The surface this binder covers has two parts: a patch of strands and loops rich in aromatic and other hydrophobic side chains, and a neighboring helix lined with polar, mostly acidic ones. It belongs to a chalcone isomerase domain-containing protein from Vibrio, and the sequence used may represent only one domain. Every structure and binding effect described here is computed by a predictive model, not measured.

The target sequence: MVGQATLSWFWLDIYASQLRTPDGHYQQDSDVTPHPVALEIRYLRDISREQLLEATQDQWHKLGYDASRSEAWLDALTRMMPNVKAGERLVYVSDGVTGQMYYFTQQGKQRLLGTVADEAMNDAFLSIWLSPKTEYPKLRNQLIGMNR

The starting design, a 71-residue minibinder: DEIDEEDYAEEAKEELKNNPDADAVMEKSIKKFEEALKEEDDDDEEEIKKRMKKFQEILFQIYLAYKKNNQ

The binder meets the target mainly through its second and third helices. Each trial makes one or more swaps in the template, meaning the best design so far.

What happens with K68V? The binder's K68, late in helix 3, rests against E54 on the target's helix. The variant outperforms the starting design in silico by a wide margin and becomes the template. V68 nestles against the target's E50, Q51 and E54, where a compact side chain may fit better than a long, flexible lysine. Other contacts shift too: the binder's K53, F60 and K67 gain contacts with the target's L12, I47 and E54, respectively, while its E34 loses one with W11.

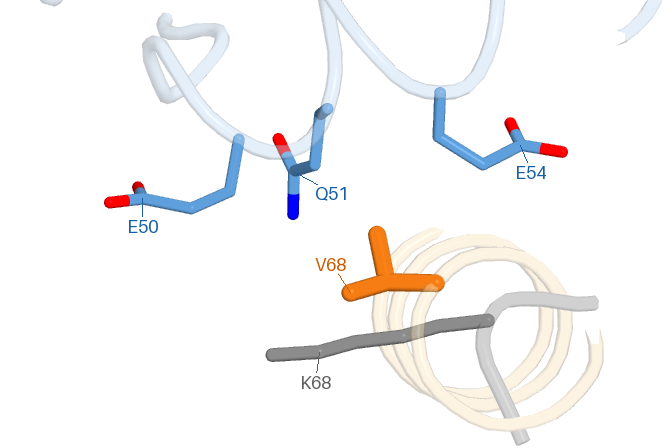
K68V beside the target's E50, Q51 and E54, with the old side chain in gray, the new one in orange and target residues in blue. These views use one predicted model apiece and draw its polar contacts as dashes; the description keeps to bonds found in a majority of the models.

How does the neighboring swap K67Y fare? The binder's K67 lies against the target's E54 and forms a salt bridge with D58. This swap is predicted to diminish binding sharply, so the template keeps its lysine. No reliable bound arrangement emerges. Tyrosine cannot form a salt bridge, and the lost positive charge is a likely cause on such an acidic surface.

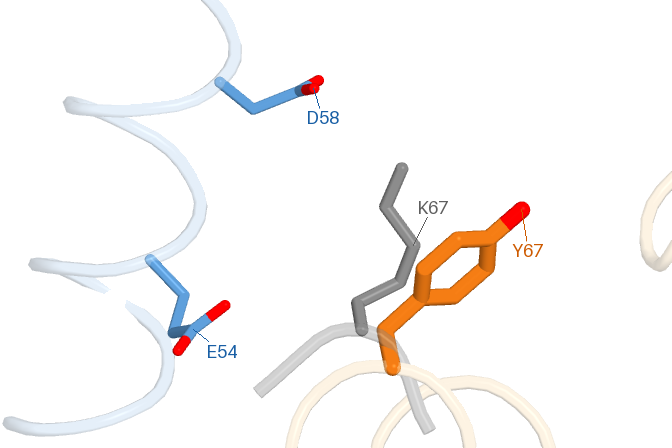
K67Y with the target's E54 and D58.

What does F60M do? From the middle of helix 3, the binder's F60 reaches the target's W9, L12, I14, R45 and I47. The methionine version is a poorer predicted binder and is set aside. M60 retains W9, L12 and R45 but misses I14 and I47, suggesting that a slender hydrophobic chain fills this space less well than a flat ring.

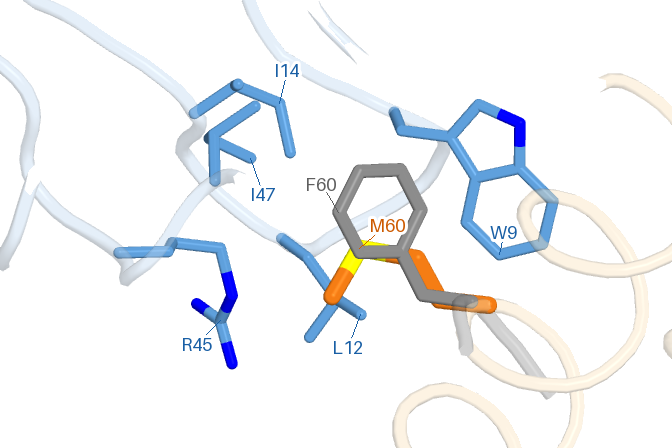
F60M among the target's W9, L12, I14, R45 and I47.

What about the aromatic set F60W/Y63W/Q71Y? The binder's F60 occupies that same hydrophobic hollow, Y63 leans on the target's W9, and Q71, at the chain's end, touches E54. The variant underperforms badly in silico and is dropped. The model cannot place it on the target with confidence. All three side chains grow, so crowding is plausible, but no single swap can be blamed.

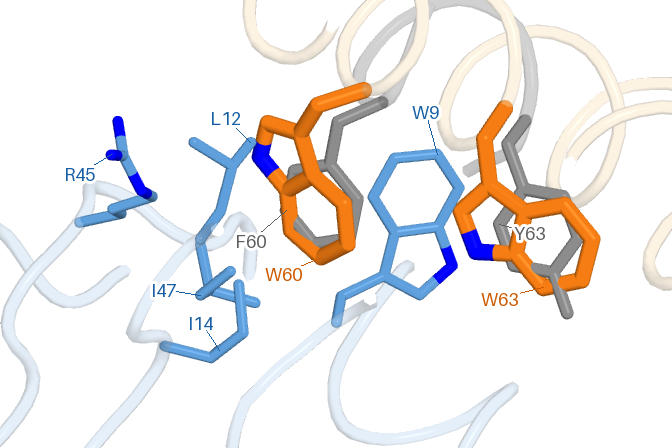
F60W and Y63W with the target's W9, L12, I14, R45 and I47.

Over on helix 2, what is the effect of M26R? The binder's M26 sits against the target's W9 and F10. With arginine here, the design is expected to be a much weaker binder, and methionine stays. The complex has no dependable pose. Arginine can stack on aromatic rings, but here it probably puts a charge where the rings favor nonpolar cover.

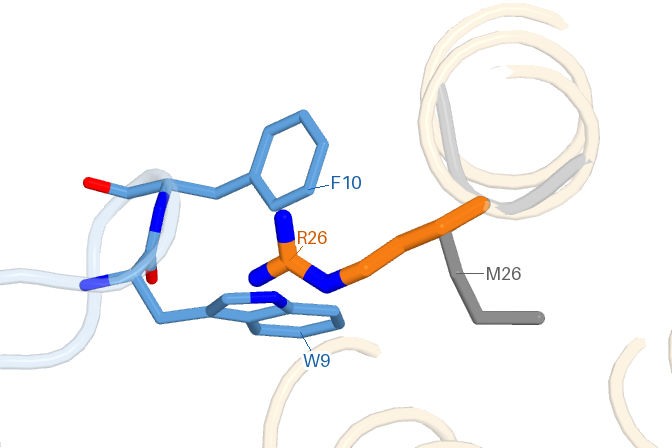
M26R, overlaid on the template's pose, near the target's W9 and F10.

How does K53F/Y63M/K67Y compare? In helix 3, K53 touches the target's L12, Y63 touches W9, and K67 contacts E54 and pairs with D58. The combination is a far poorer predicted binder and goes no further. Its position on the target is uncertain. Since K67Y alone has a similar effect, the result says little about the other two swaps.

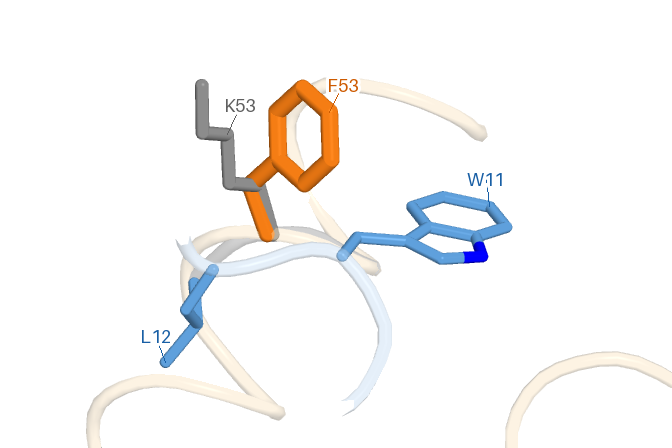
K53F, overlaid on the template's pose, near the target's W11 and L12.

What comes of L59Q/K67E/Q71E? The binder's L59 lies against the target's W9, while K67 and Q71 both touch E54, with K67 also bridging to D58. Together the swaps are predicted to diminish binding greatly, leaving the template unchanged. No convincing complex forms in the model. Two added negative charges near an acidic helix could be responsible, as could a polar group beside W9.

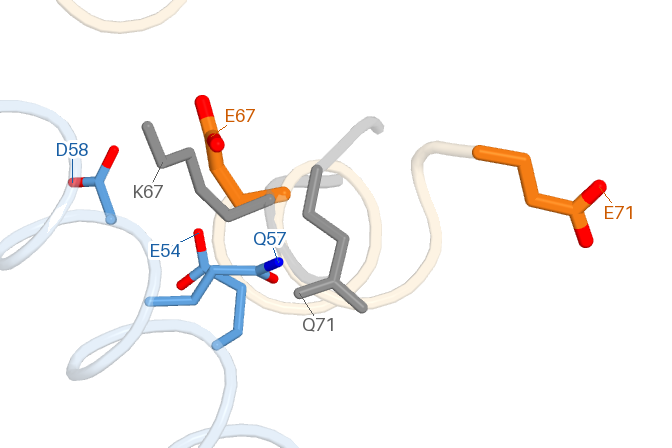
K67E and Q71E, overlaid on the template's pose, with the target's E54, Q57 and D58.

Where does Q56W/Q61W/K67Q land? The binder's Q56 hydrogen-bonds to the backbone of the target's W11 and rests against W11 and L12. Q61 has no consistent target contact, and K67 has its partners E54 and D58. This design underperforms heavily in silico and is discarded. The model settles on no trustworthy pose. Removing the glutamine that bonds to the backbone, removing the salt bridge and adding two bulky rings might each contribute.

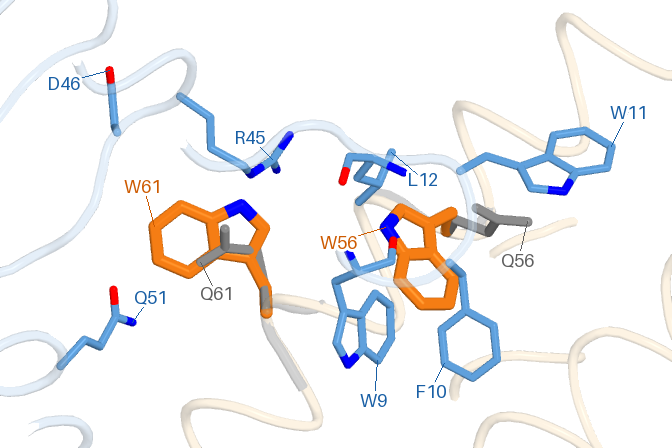
Q56W and Q61W, overlaid on the template's pose, with the target's W9, F10, W11, L12, R45, D46 and Q51.

What does Q71E do by itself? The binder's terminal glutamine rests on the target's E54. The variant is expected to be a weaker binder, so Q71 remains. E71 only grazes the target's E54 and Q57. Glutamate and glutamine have nearly the same shape, which points to repulsion from the acidic helix as the likely reason.

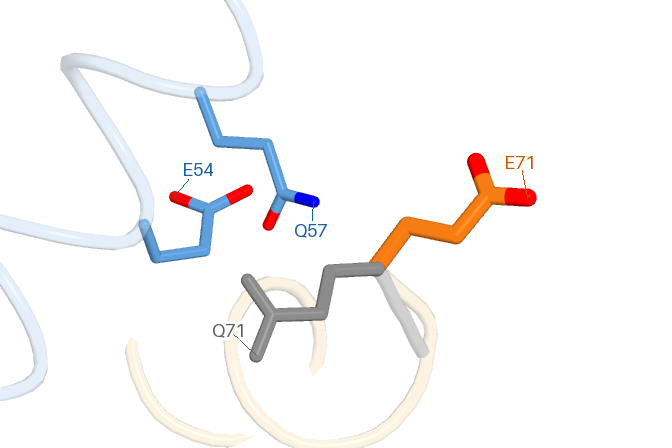
Q71E near the target's E54 and Q57.

And K53L? The binder's K53 touches the target's L12, on the hydrophobic patch. This swap is predicted to boost binding, and it joins K68V in the template. L53 settles against the target's W11, where leucine plausibly offers a better nonpolar partner than lysine. The gain comes even though the binder's F60 loses contact with R45 and its K67 moves near the target's like-charged K62.

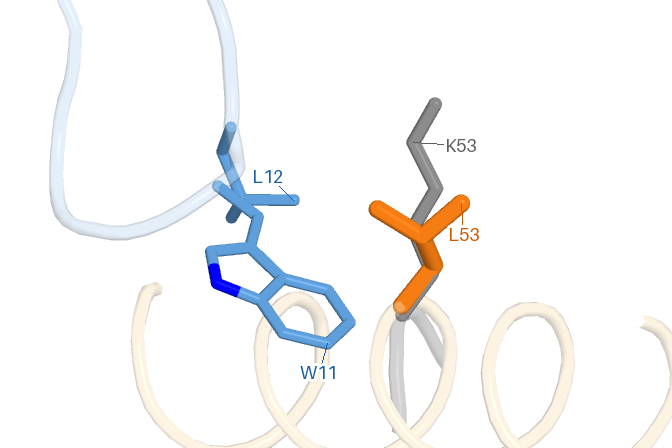
K53L with the target's W11 and L12.

What changes with A65D? The binder's A65, in helix 3, makes no regular contact with the target. The variant performs about as well as the template in silico and is not adopted. D65 does form a hydrogen bond with the target's Q51. An exposed bond like this may gain little over the bonds both groups could make with water.

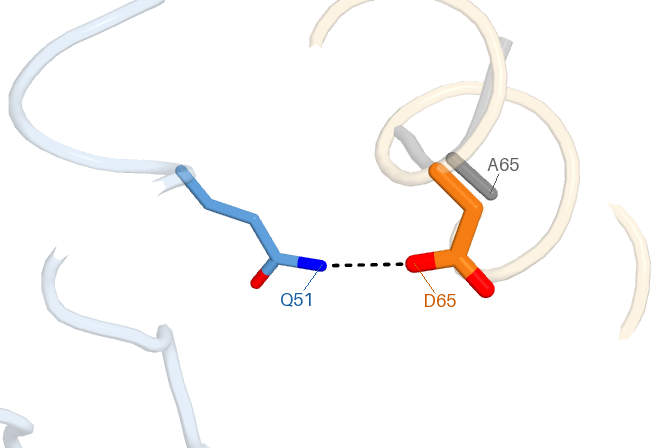
A65D beside the target's Q51.

How does E34H play out on helix 2? The binder's E34 just brushes the target's W11. Predicted binding is essentially unchanged, and the template stays as it is. H34 makes fuller contact with W11, as a ring readily can, and the binder's K67 gains a salt bridge with the target's E54. These contacts do not explain the flat result.

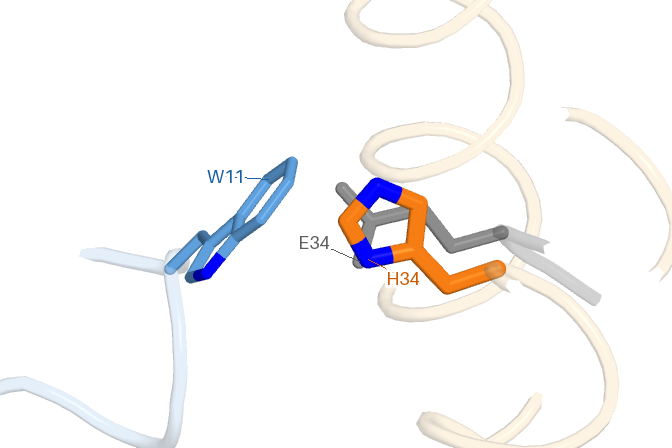
E34H next to the target's W11.

What follows from L53M/Q56N/F60A? The binder's L53 rests on the target's W11, Q56 contacts L12 and W11 and bonds to the latter's backbone, and F60 touches W9, L12, I14 and I47. The result is a much poorer predicted binder, and none of the swaps is kept. Its binding mode is unresolved. Alanine would leave the hollow largely empty and asparagine may be too short to reach the backbone, though the trial cannot separate these effects.

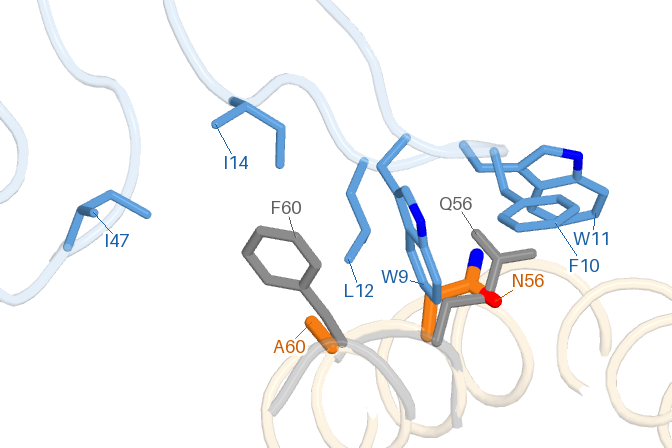
Q56N and F60A, overlaid on the template's pose, with the target's W9, F10, W11, L12, I14 and I47.

How about L59F/F60Y/V68I? The binder's L59 touches the target's W9, F60 spans W9, L12, I14 and I47, and V68 now lies against Q51 and E54. This set is predicted to diminish binding substantially and is left behind. F59 still meets W9, but Y60 loses I47, and I68 touches E50 and Q51 without E54. Each swap is chemically conservative yet adds bulk, so together they may disturb a close fit.

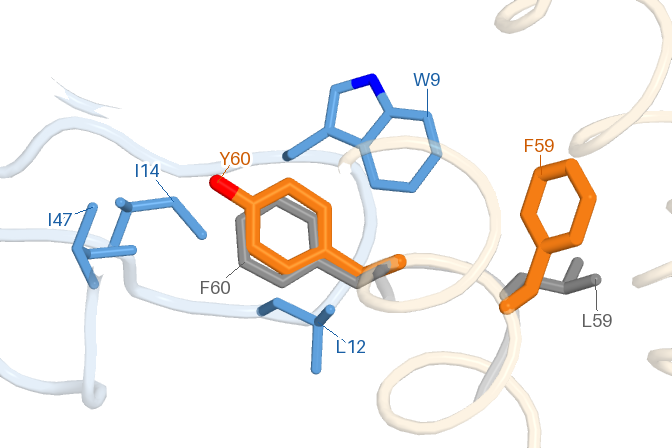
F60Y and L59F with the target's W9, L12, I14 and I47.

What is the effect of A24E? The binder's A24, in helix 2, has no persistent contact with the target. The variant is expected to bind about as strongly as the template, which keeps its alanine. E24 finds no steady partner either, so the new charge presumably sits away from the interface.

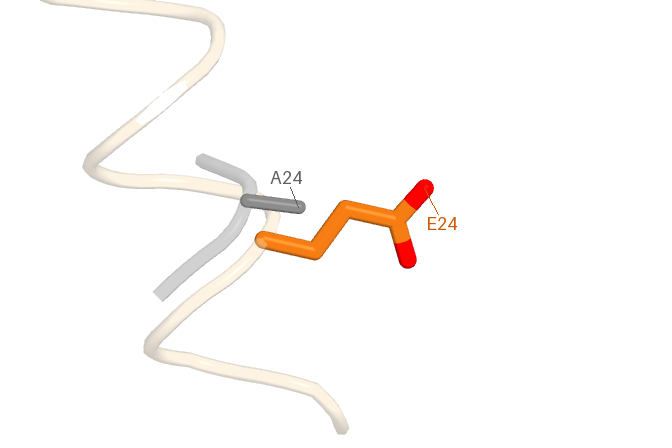
A24E, with no target residue close enough to be drawn.

What happens with F60V? The binder's phenylalanine contacts the target's W9, L12, I14 and I47. The valine variant underperforms by a large margin in silico, and F60 stays. V60 reaches only W9 and L12, while the binder's V68 loses E54 and its K67 moves away from the target's K62. Like methionine, valine misses both isoleucines, so hydrophobicity seems insufficient without the right reach and shape.

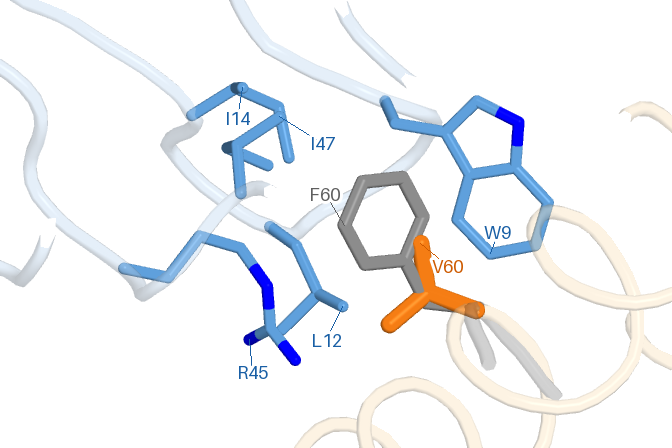
F60V among the target's W9, L12, I14, R45 and I47.

How does L64N compare? The binder's L64, in helix 3, lies against the target's Q51. The two designs are comparable predicted binders, so leucine is retained. N64 keeps the Q51 contact, and the binder's K67 is no longer close to the target's K62. With a polar partner, this position apparently has little need for a hydrophobic side chain.

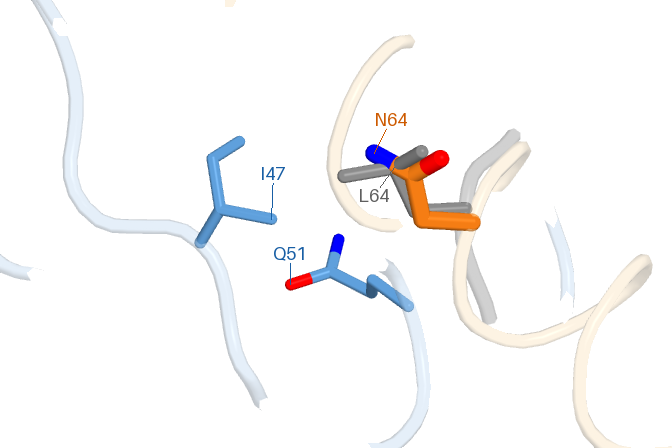
L64N with the target's I47 and Q51.

What does E34H/Q61R/A65D yield? The binder's E34 skims the target's W11, Q61 hardly reaches Q51, and A65 has no stable contact. The trio outperforms the template in silico, and all three swaps are carried forward. H34 rests on the target's W11, R61 hydrogen-bonds to the backbone of D46, and D65 bonds to Q51. The binder's K67 also sits clear of the target's K62. Arginine's long reach may supply a useful anchor, especially as E34H and A65D each changed little alone. Q61R is not tested by itself, however, so the gain belongs to the combination.

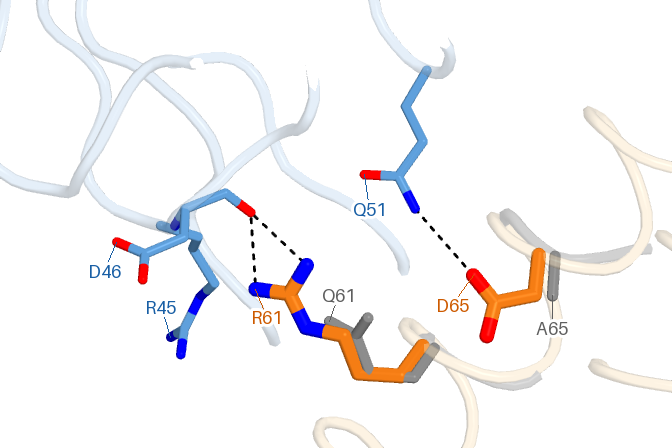
Q61R and A65D with the target's R45, D46 and Q51.

What does L59E do? The binder's L59 lies against the ring of the target's W9. With glutamate, the design is expected to be a far weaker binder, and the swap is rejected. E59 still touches W9, but the binder shifts on the target. Pressing a carboxylate against the ring probably costs it favorable contact with water.

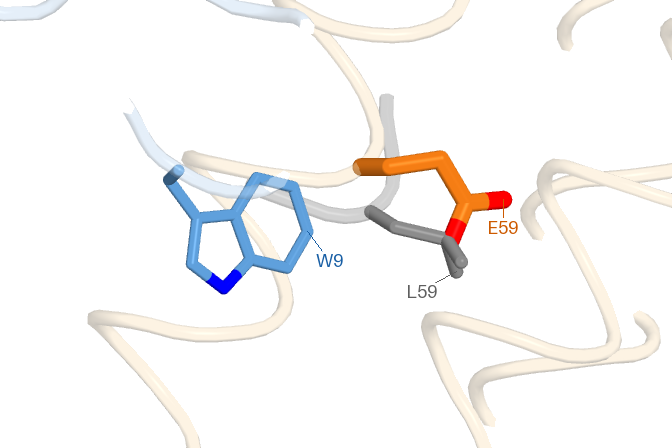
L59E beside the target's W9.

The best design overall carries E34H/K53L/Q61R/A65D/K68V. It is a far better predicted binder than the starting design, and its interface is modeled with confidence.

The final sequence: DEIDEEDYAEEAKEELKNNPDADAVMEKSIKKFHEALKEEDDDDEEEIKKRMLKFQEILFRIYLDYKVNNQ

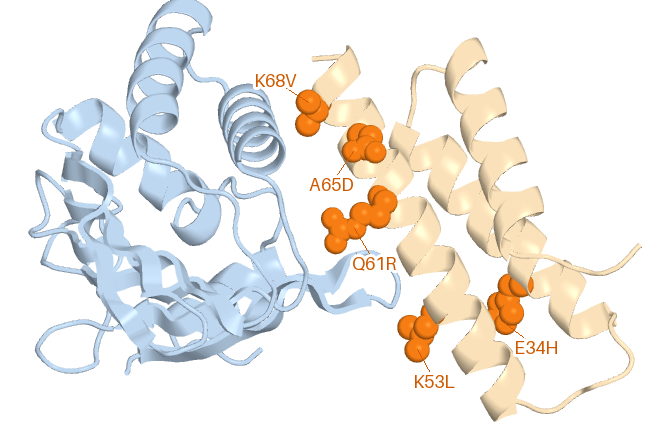
The final complex, with the target in pale blue, the binder in pale orange and side chains that differ from the start as orange spheres.

The predictions favor close, largely nonpolar cover for the target's hydrophobic patch. Phenylalanine at binder position 60 spans W9, L12, I14 and I47, and neither methionine nor valine matches it. The binder's M26 and L59 flank W9 and are best kept uncharged, while leucine at 53 suits W11. The binder's Y63 on W9, Q56 on the W11 backbone, E27 and I30 on F10, M52 on W11, and E57 paired with R45 persist from the start, though none is tested alone.

Along the target's acidic helix, the model prefers a compact valine at binder position 68, lysine at 67 to pair with D58, and neutral glutamine over glutamate at 71. H34, R61 and D65 are favored as a group, while positions 24 and 64 tolerate the polar swaps tried. The changes to avoid, on these predictions, are placing charges against W9, shrinking F60, removing the positive charge at 67, adding acid beside E54 and enlarging several interface side chains at once.